# Fitting a nanobody to a tRNA-intron lyase

How can a binder grip a surface where charged side chains lie among aromatic and aliphatic ones? Covering nonpolar groups pays, but polar groups stripped of water need new partners. That is the problem this site on an Ancylostomatidae tRNA-intron lyase poses to a 121-residue nanobody. Every structure and binding effect here is evaluated by computer, and none is measured.

Target: MPCTRDHRARNIVFHDLWRKGYYLTSGEQYGCAYLVYEGIPGEVHAKYLLDFVMDDEEASMINIISLVRVATQVKKELLLAVVASDSSHPHYISFNRFRPYSKEYE

Starting nanobody: EVQLVESGGGLVQPGGSLRLSCAASGSTSSINLKAWYRQAPGKGRELVAGIFSSGSTRYADSVKGRFTISRDNAKNTLYLQMNSLRPEDTAVYYCAFPDLRGYPGGDYDYWGQGTLVTVSS

Predicted structure:
Amino acid sequence: MPCTRDHRARNIVFHDLWRKGYYLTSGEQYGCAYLVYEGIPGEVHAKYLLDFVMDDEEASMINIISLVRVATQVKKELLLAVVASDSSHPHYISFNRFRPYSKEYE
Amino acid sequence: EVQLVESGGGLVQPGGSLRLSCAASGSTSSINLKAWYRQAPGKGRELVAGIFSSGSTRYADSVKGRFTISRDNAKNTLYLQMNSLRPEDTAVYYCAFPDLRGYPGGDYDYWGQGTLVTVSS
Repeated sequence: MPCTRDHRARNIVFHDLWRKGYYLTSGEQYGCAYLVYEGIPGEVHAKYLLDFVMDDEEASMINIISLVRVATQVKKELLLAVVASDSSHPHYISFNRFRPYSKEYE
Repeated sequence: EVQLVESGGGLVQPGGSLRLSCAASGSTSSINLKAWYRQAPGKGRELVAGIFSSGSTRYADSVKGRFTISRDNAKNTLYLQMNSLRPEDTAVYYCAFPDLRGYPGGDYDYWGQGTLVTVSS
């Protein structure tokens, strides 16, 4: 089985976000695949951390938990990309619910 | 749900100007990027200009210095001012609001129906 960070999935997501007007740089310093920007890197801060869902469900959950902690700490949003092996159409799951005042306990 | 309606296309001579408008209905507060795309006959759609919620803008190299994207948040409207138009700008122009915060299980790019711009002498 190829690695969950295989070049096909990375290239599909990079192209998709580039087409949509986003800028991307390496996310290695945060332990993720990409940083995603809503402007030129260096002129704006990255908006999102982006990584891929792993084949191994347990390993993927551990990675997600780690990235949620990092994203919260640096006040960025987390995107998880899903690229099925038989599709070139990426899907994104967003963890963008940092709202310190917005949640009422039920 | 977001609905987008483009207007302002038409026939114009080389060197002329047009202003495209995209009226949005529905809530757009969750949309981080609002953009114009175009599709020339026999070609794929390409990004022309985008404006992020932050106000940062991006332009295709072919239109830099000639086109200006802007928005009016009170009217929920996106604009594209096109100056110094050239025959190669001839295309159907689409307003699009990509949504990376989309619903589970689907793509949530919202697209208008398009407005034709023809630049011809």

Numbering runs sequentially along each chain, without an antibody scheme. At the outset, the binder's Leu33 and Pro98 rest on target Lys20, its Phe52 and Arg58 meet the loop around target Gly21, and its Leu100 lies against target Leu17, Tyr22, Leu79 and Tyr92. Each variant is built from and compared with the current lead, initially this design.

## Variant 1

Does Asp107 to Gly, in CDR3, favour or disfavour binding?

Prediction: It disfavours binding, and the starting design stays. Asp107 only grazes target Pro90, and the variant cannot be placed reliably. So faint a contact explains little, though glycine may loosen the loop.

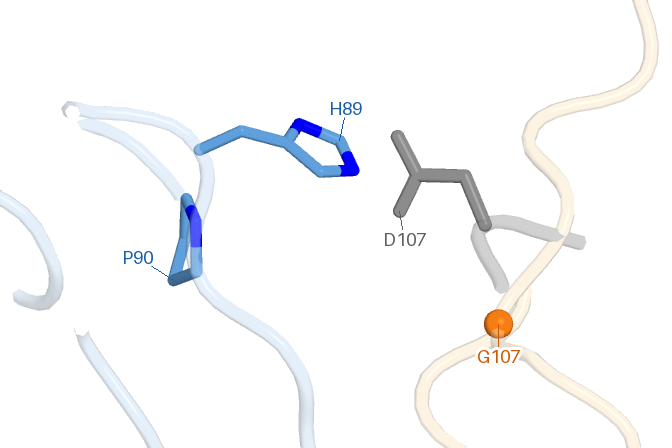
Asp107 to Gly near target His89 and Pro90, with the old side chain gray, the new orange and target residues blue. In every panel, a dashed line is a polar contact in that particular model; the text follows the consensus of the predictions, so the two can differ.

## Variant 2

What happens to binding with Ser56 to Tyr in CDR2, plus Tyr108 to Asp and Asp109 to Glu in CDR3?

Prediction: It improves, and all three carry forward. Tyr56 lies against target Glu38 and Val44, which serine only brushed. Glu109 forms a salt bridge with target Arg19 and rests on Lys20, which aspartate hardly reached, although it also nears the like-charged Asp16. Position 108 has no stable contact either way.

The binder shifts, and its Arg101 gains a backbone hydrogen bond with target Tyr92. Longer reach plausibly helps, but the substitutions cannot be credited separately.

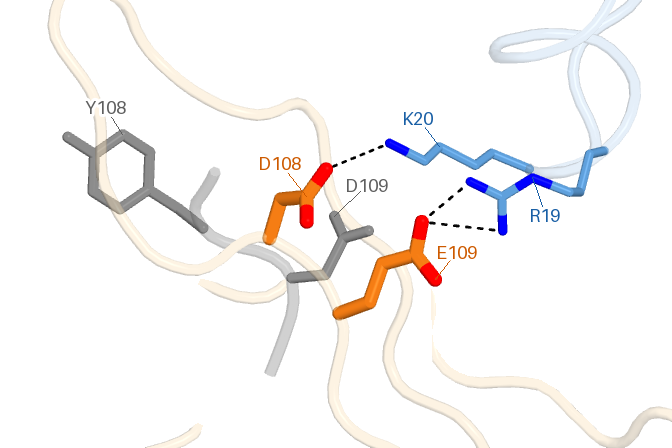
Asp109 to Glu and Tyr108 to Asp, with target Arg19 and Lys20.

## Variant 3

Following Leu33 to Tyr in CDR1, Arg58 to Lys in CDR2 and Leu100 to Gln in CDR3, how does the binder compare with the current lead?

Prediction: It binds far worse, with no dependable pose. In the lead, Leu33 touches target Lys20, Arg58 hydrogen-bonds to the target's Gly21 backbone and lies on Tyr23, and Leu100 covers target Leu79 and Tyr92. Lysine lacks arginine's flat guanidinium, and glutamine brings polarity to a greasy patch, but any of the three could be responsible.

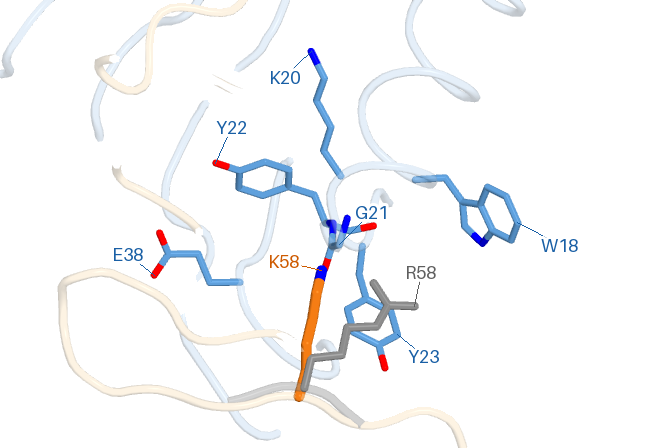
Arg58 to Lys, laid onto the earlier pose, near target Trp18, Gly21 and Tyr23.

## Variant 4

Do Gly102 to Phe and Glu109 to Gln, both in CDR3, help or hinder binding?

Prediction: They hinder it greatly, leaving the pose uncertain. Gly102 skims target His91 and Tyr92, where a ring may not fit. Neutral glutamine cannot keep Glu109's salt bridge with target Arg19. Either could matter.

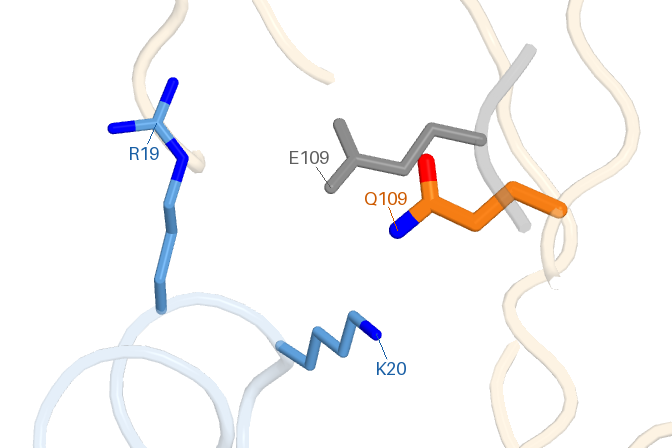
Glu109 to Gln beside target Arg19 and Lys20.

## Variant 5

What becomes of binding with Asn32 to Asp and Leu33 to Ile in CDR1?

Prediction: It weakens. Asn32 hydrogen-bonds to target Tyr22 and Glu38. Aspartate bonds to Tyr22 and Tyr48 and pairs with Lys47, but sits near the negative Glu38. Ile33 only brushes target Lys20, where leucine made firm contact. The binder also moves, losing Arg101's backbone bond to target Tyr92, so the new salt bridge apparently cannot cover the losses.

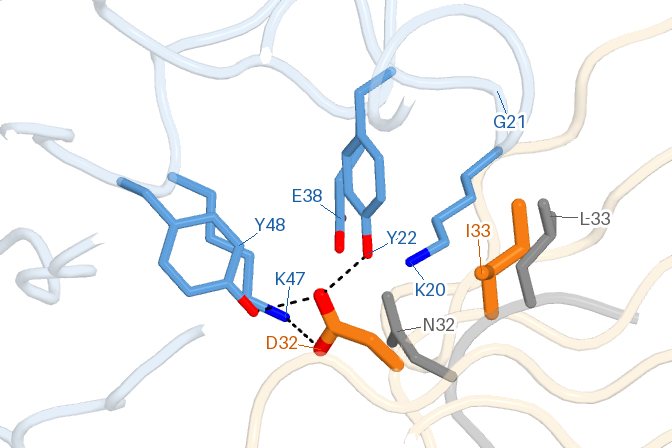
Asn32 to Asp and Leu33 to Ile among target Lys20, Tyr22, Glu38, Lys47 and Tyr48.

## Variant 6

After Tyr103 to Lys in CDR3, how does the binder measure up?

Prediction: It binds worse than the current lead. Tyr103 lies across target Val82, His91 and Ile93 and shares a backbone hydrogen bond with Tyr92. Lysine keeps no lasting contact, and the pose shifts. A broad ring probably suits this largely nonpolar strand surface better than a flexible, charged chain.

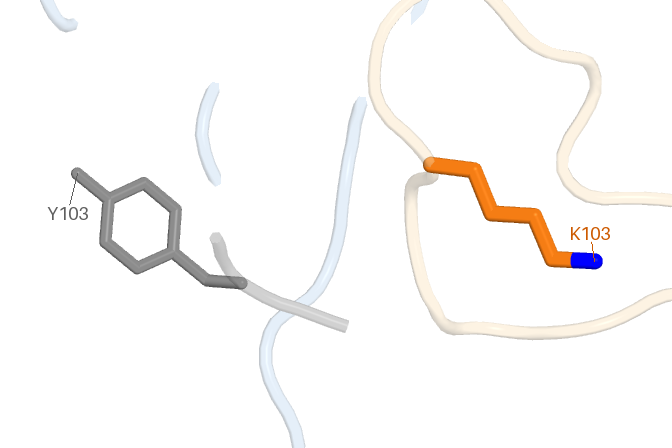
Tyr103 to Lys, with the old binder laid onto the new pose and no target residue close enough to draw.

## Variant 7

Is Asn32 to Arg, in CDR1, favourable or unfavourable for binding?

Prediction: It is favourable, and this variant becomes the current lead. Arginine exchanges hydrogen bonds with target Tyr22 and Glu38 for one with Tyr48. That alone hardly explains the gain, since Asp32 also reached Tyr48. A positive charge may suit the neighbourhood of Glu38, though no salt bridge appears.

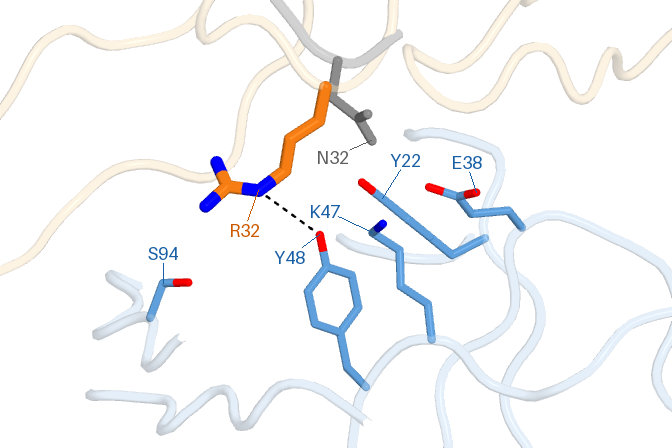
Asn32 to Arg near target Tyr22, Glu38, Lys47 and Tyr48.

## Variant 8

What happens to binding if CDR3 takes Leu100 to Val and Tyr103 to Asn?

Prediction: It gets much weaker. Valine loses leucine's hold on target Leu79 and Tyr92. Asparagine gives up tyrosine's strand contacts and merely grazes target Tyr22 and Tyr48. As the binder shifts, its Phe52 leaves target Tyr22 and Glu38. Shrinking both side chains likely removes too much nonpolar contact.

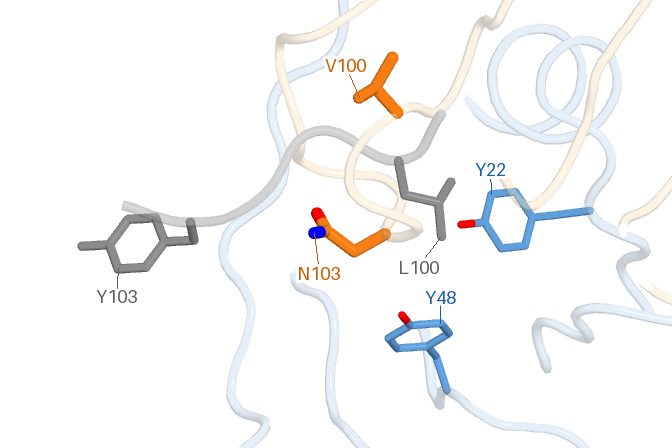
Tyr103 to Asn and Leu100 to Val, with the old binder laid onto the new pose, near target Tyr22 and Tyr48.

## Variant 9

With Phe52 to Ser in CDR2, plus Pro98 to Asp and Glu109 to Tyr in CDR3, how does the binder compare?

Prediction: It binds far worse, and no trustworthy pose emerges. In the current lead, Phe52 covers target Gly21, Tyr22 and Glu38, Pro98 rests on Lys20, and Glu109 pairs with Arg19 and Lys20. A ring, a nonpolar contact and a charge partner go together, so the cause stays unresolved.

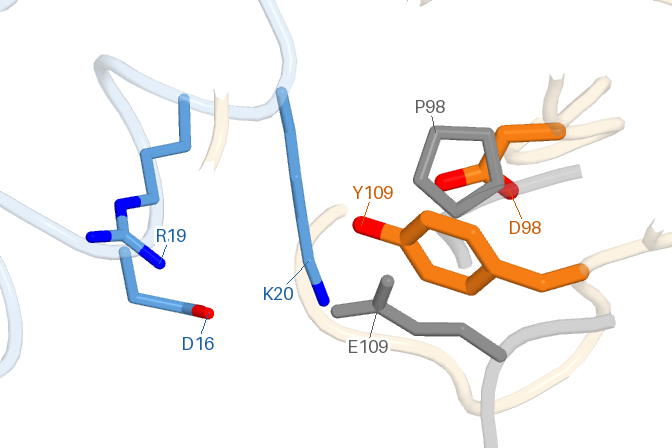
Glu109 to Tyr and Pro98 to Asp near target Asp16, Arg19 and Lys20.

## Variant 10

Does Phe52 to Lys alone, in CDR2, favour or disfavour binding?

Prediction: It strongly disfavours binding, and the placement becomes unreliable. Lysine might in principle pair with target Glu38, but it cannot offer the flat face that phenylalanine lays over Gly21 and Tyr22. Glycine leaves the backbone exposed, which probably suits a ring.

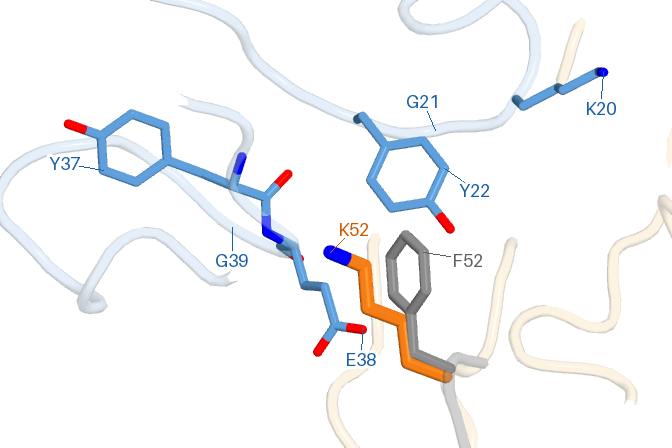
Phe52 to Lys, laid onto the earlier pose, near target Gly21, Tyr22 and Glu38.

## Variant 11

How does binding respond to Phe52 to Val in CDR2, with Leu100 to Phe and Arg101 to Gln in CDR3?

Prediction: It falls sharply, without a convincing pose. Valine removes the ring over target Gly21, phenylalanine adds bulk where leucine meets Leu79 and Tyr92, and glutamine shortens a side chain lying on His91. Variant 10 makes position 52 a suspect, but nothing is isolated here.

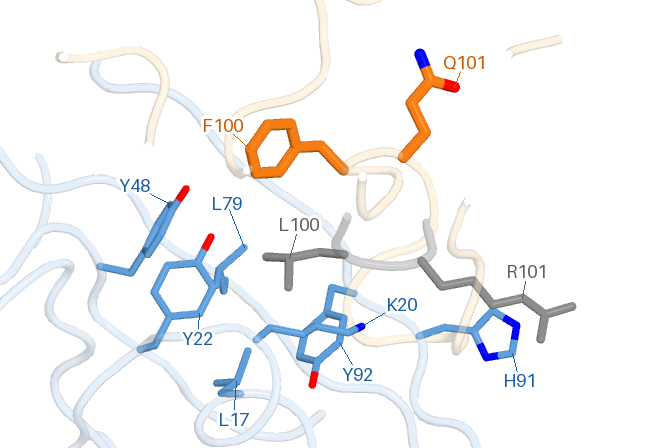
Leu100 to Phe and Arg101 to Gln, laid onto the earlier pose, near target Leu79, His91 and Tyr92.

## Variant 12

Following Leu33 to Phe in CDR1 and Pro98 to Leu in CDR3, where does the binder stand?

Prediction: It binds far better and becomes the current lead. Both positions still touch target Lys20, and Phe33 extends to Gly21. Binder Arg101 and Pro104 gain hydrogen bonds to target His89 and His91, respectively, while Glu109 loses its salt bridge with Lys20. The pair may enclose the lysine's hydrocarbon stem better, and replacing proline may let CDR3 settle, but their shares are unknown.

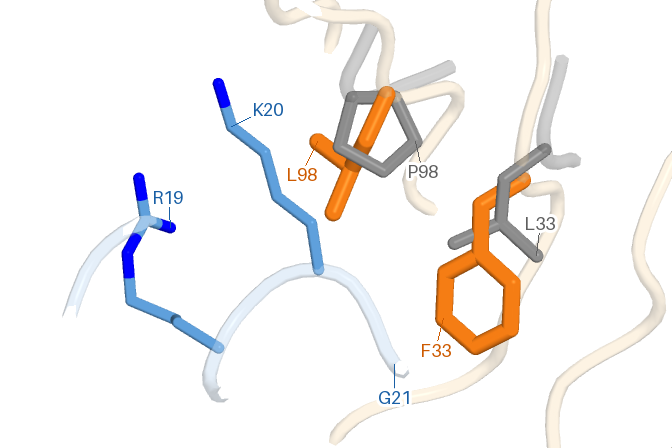
Leu33 to Phe and Pro98 to Leu around target Arg19, Lys20 and Gly21.

## Variant 13

Do Arg101 to Met and Glu109 to Phe, in CDR3, work for or against binding?

Prediction: They work heavily against it. Arg101 hydrogen-bonds to target His89, His91 and the Tyr92 backbone, whereas methionine only rests on Ser94. Phe109 still touches target Lys20 but forfeits the Arg19 salt bridge. Binder Tyr103 also loses its bond to target Tyr92. Nonpolar bulk seems a poor replacement for these polar links.

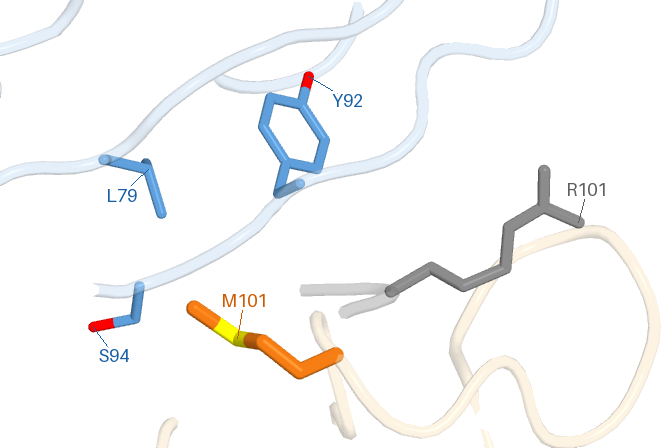
Arg101 to Met, with the old binder laid onto the new pose, near target Leu79, Tyr92 and Ser94.

## Variant 14

What happens to binding with Leu98 to Phe in CDR3?

Prediction: It weakens. Both side chains rest on target Lys20, but binder Arg101 loses hydrogen bonds to target His91 and the His89 backbone, and Tyr103 slips off His91. The larger ring may nudge the rest of the loop out of place.

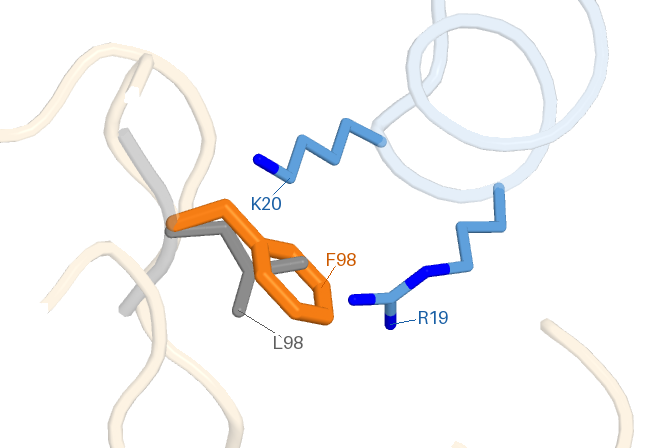
Leu98 to Phe beside target Arg19 and Lys20.

## Variant 15

After Thr28 to Ile in CDR1 and Leu100 to Phe in CDR3, how does the binder compare?

Prediction: It binds comparably, so the current lead stays. Position 28 makes no sustained contact either way. Phe100 keeps leucine's contacts with target Leu17, Leu79 and Tyr92 and adds Tyr22 and Tyr48, while binder Glu109 stops resting on target Lys20. The patch appears to accept a ring without rewarding it.

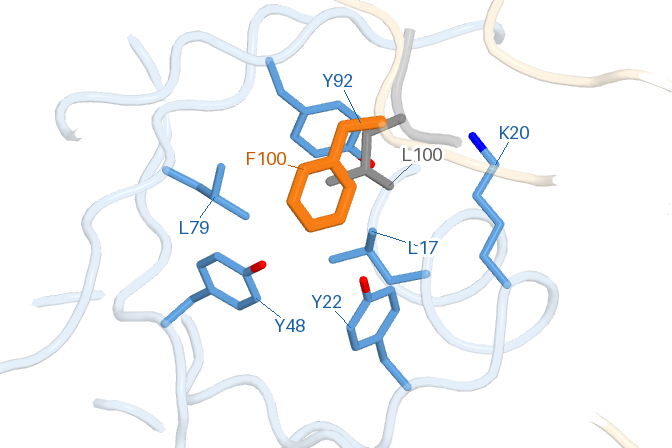
Leu100 to Phe among target Leu17, Tyr22, Tyr48, Leu79 and Tyr92.

## Variant 16

Do Arg58 to Ile in CDR2 and Arg101 to Ser in CDR3 favour or disfavour binding?

Prediction: They greatly disfavour it, and no reliable pose is found. Arg58 hydrogen-bonds to target Gly21 and Tyr23, and Arg101 to His89 and His91. Isoleucine's side chain cannot donate such bonds and serine is probably too short, though the two losses cannot be separated.

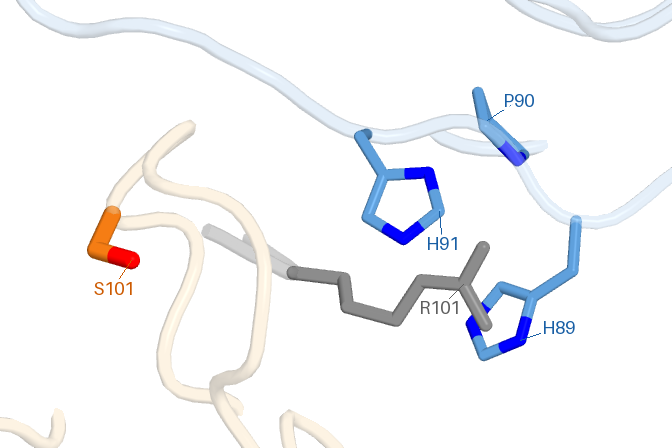
Arg101 to Ser, laid onto the earlier pose, near target His89, Pro90 and His91.

## Which design comes out best?

Variant 12 does, with a confidently modelled interface and far better predicted binding than the start. It carries Asn32 to Arg, Leu33 to Phe, Ser56 to Tyr, Pro98 to Leu, Tyr108 to Asp and Asp109 to Glu.

Final nanobody: EVQLVESGGGLVQPGGSLRLSCAASGSTSSIRFKAWYRQAPGKGRELVAGIFSSGYTRYADSVKGRFTISRDNAKNTLYLQMNSLRPEDTAVYYCAFLDLRGYPGGDDEYWGQGTLVTVSS

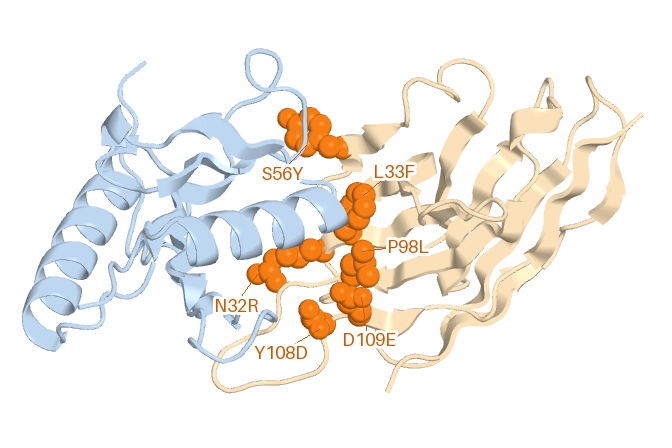
The final complex, with the target pale blue, the binder pale orange and side chains that differ from the start as orange spheres.

## What does this target want from a binder?

The predictions favour nonpolar cover in three places. Around target Lys20 and Gly21, they favour binder Phe33 and Leu98 together, with a ring at 52. Target Leu79 and Tyr92 suit leucine or phenylalanine at 100, and the strand bearing His91 and Ile93 suits tyrosine at 103. Binder Tyr56 adds cover over target Val44.

They also favour long polar side chains: binder Arg32 toward target Tyr48, Arg58 toward Gly21 and Tyr23, Arg101 toward His89 and His91, and Glu109 toward Arg19, with Asp108 pairing with Lys20. Only Arg32 among these is tested alone.

Single substitutions argue against lysine at 52 or 103, phenylalanine at 98 and, with an uncertain pose, glycine at 107. Combined ones caution against small or polar residues at 100 and against giving up Arg58, Arg101 or Glu109.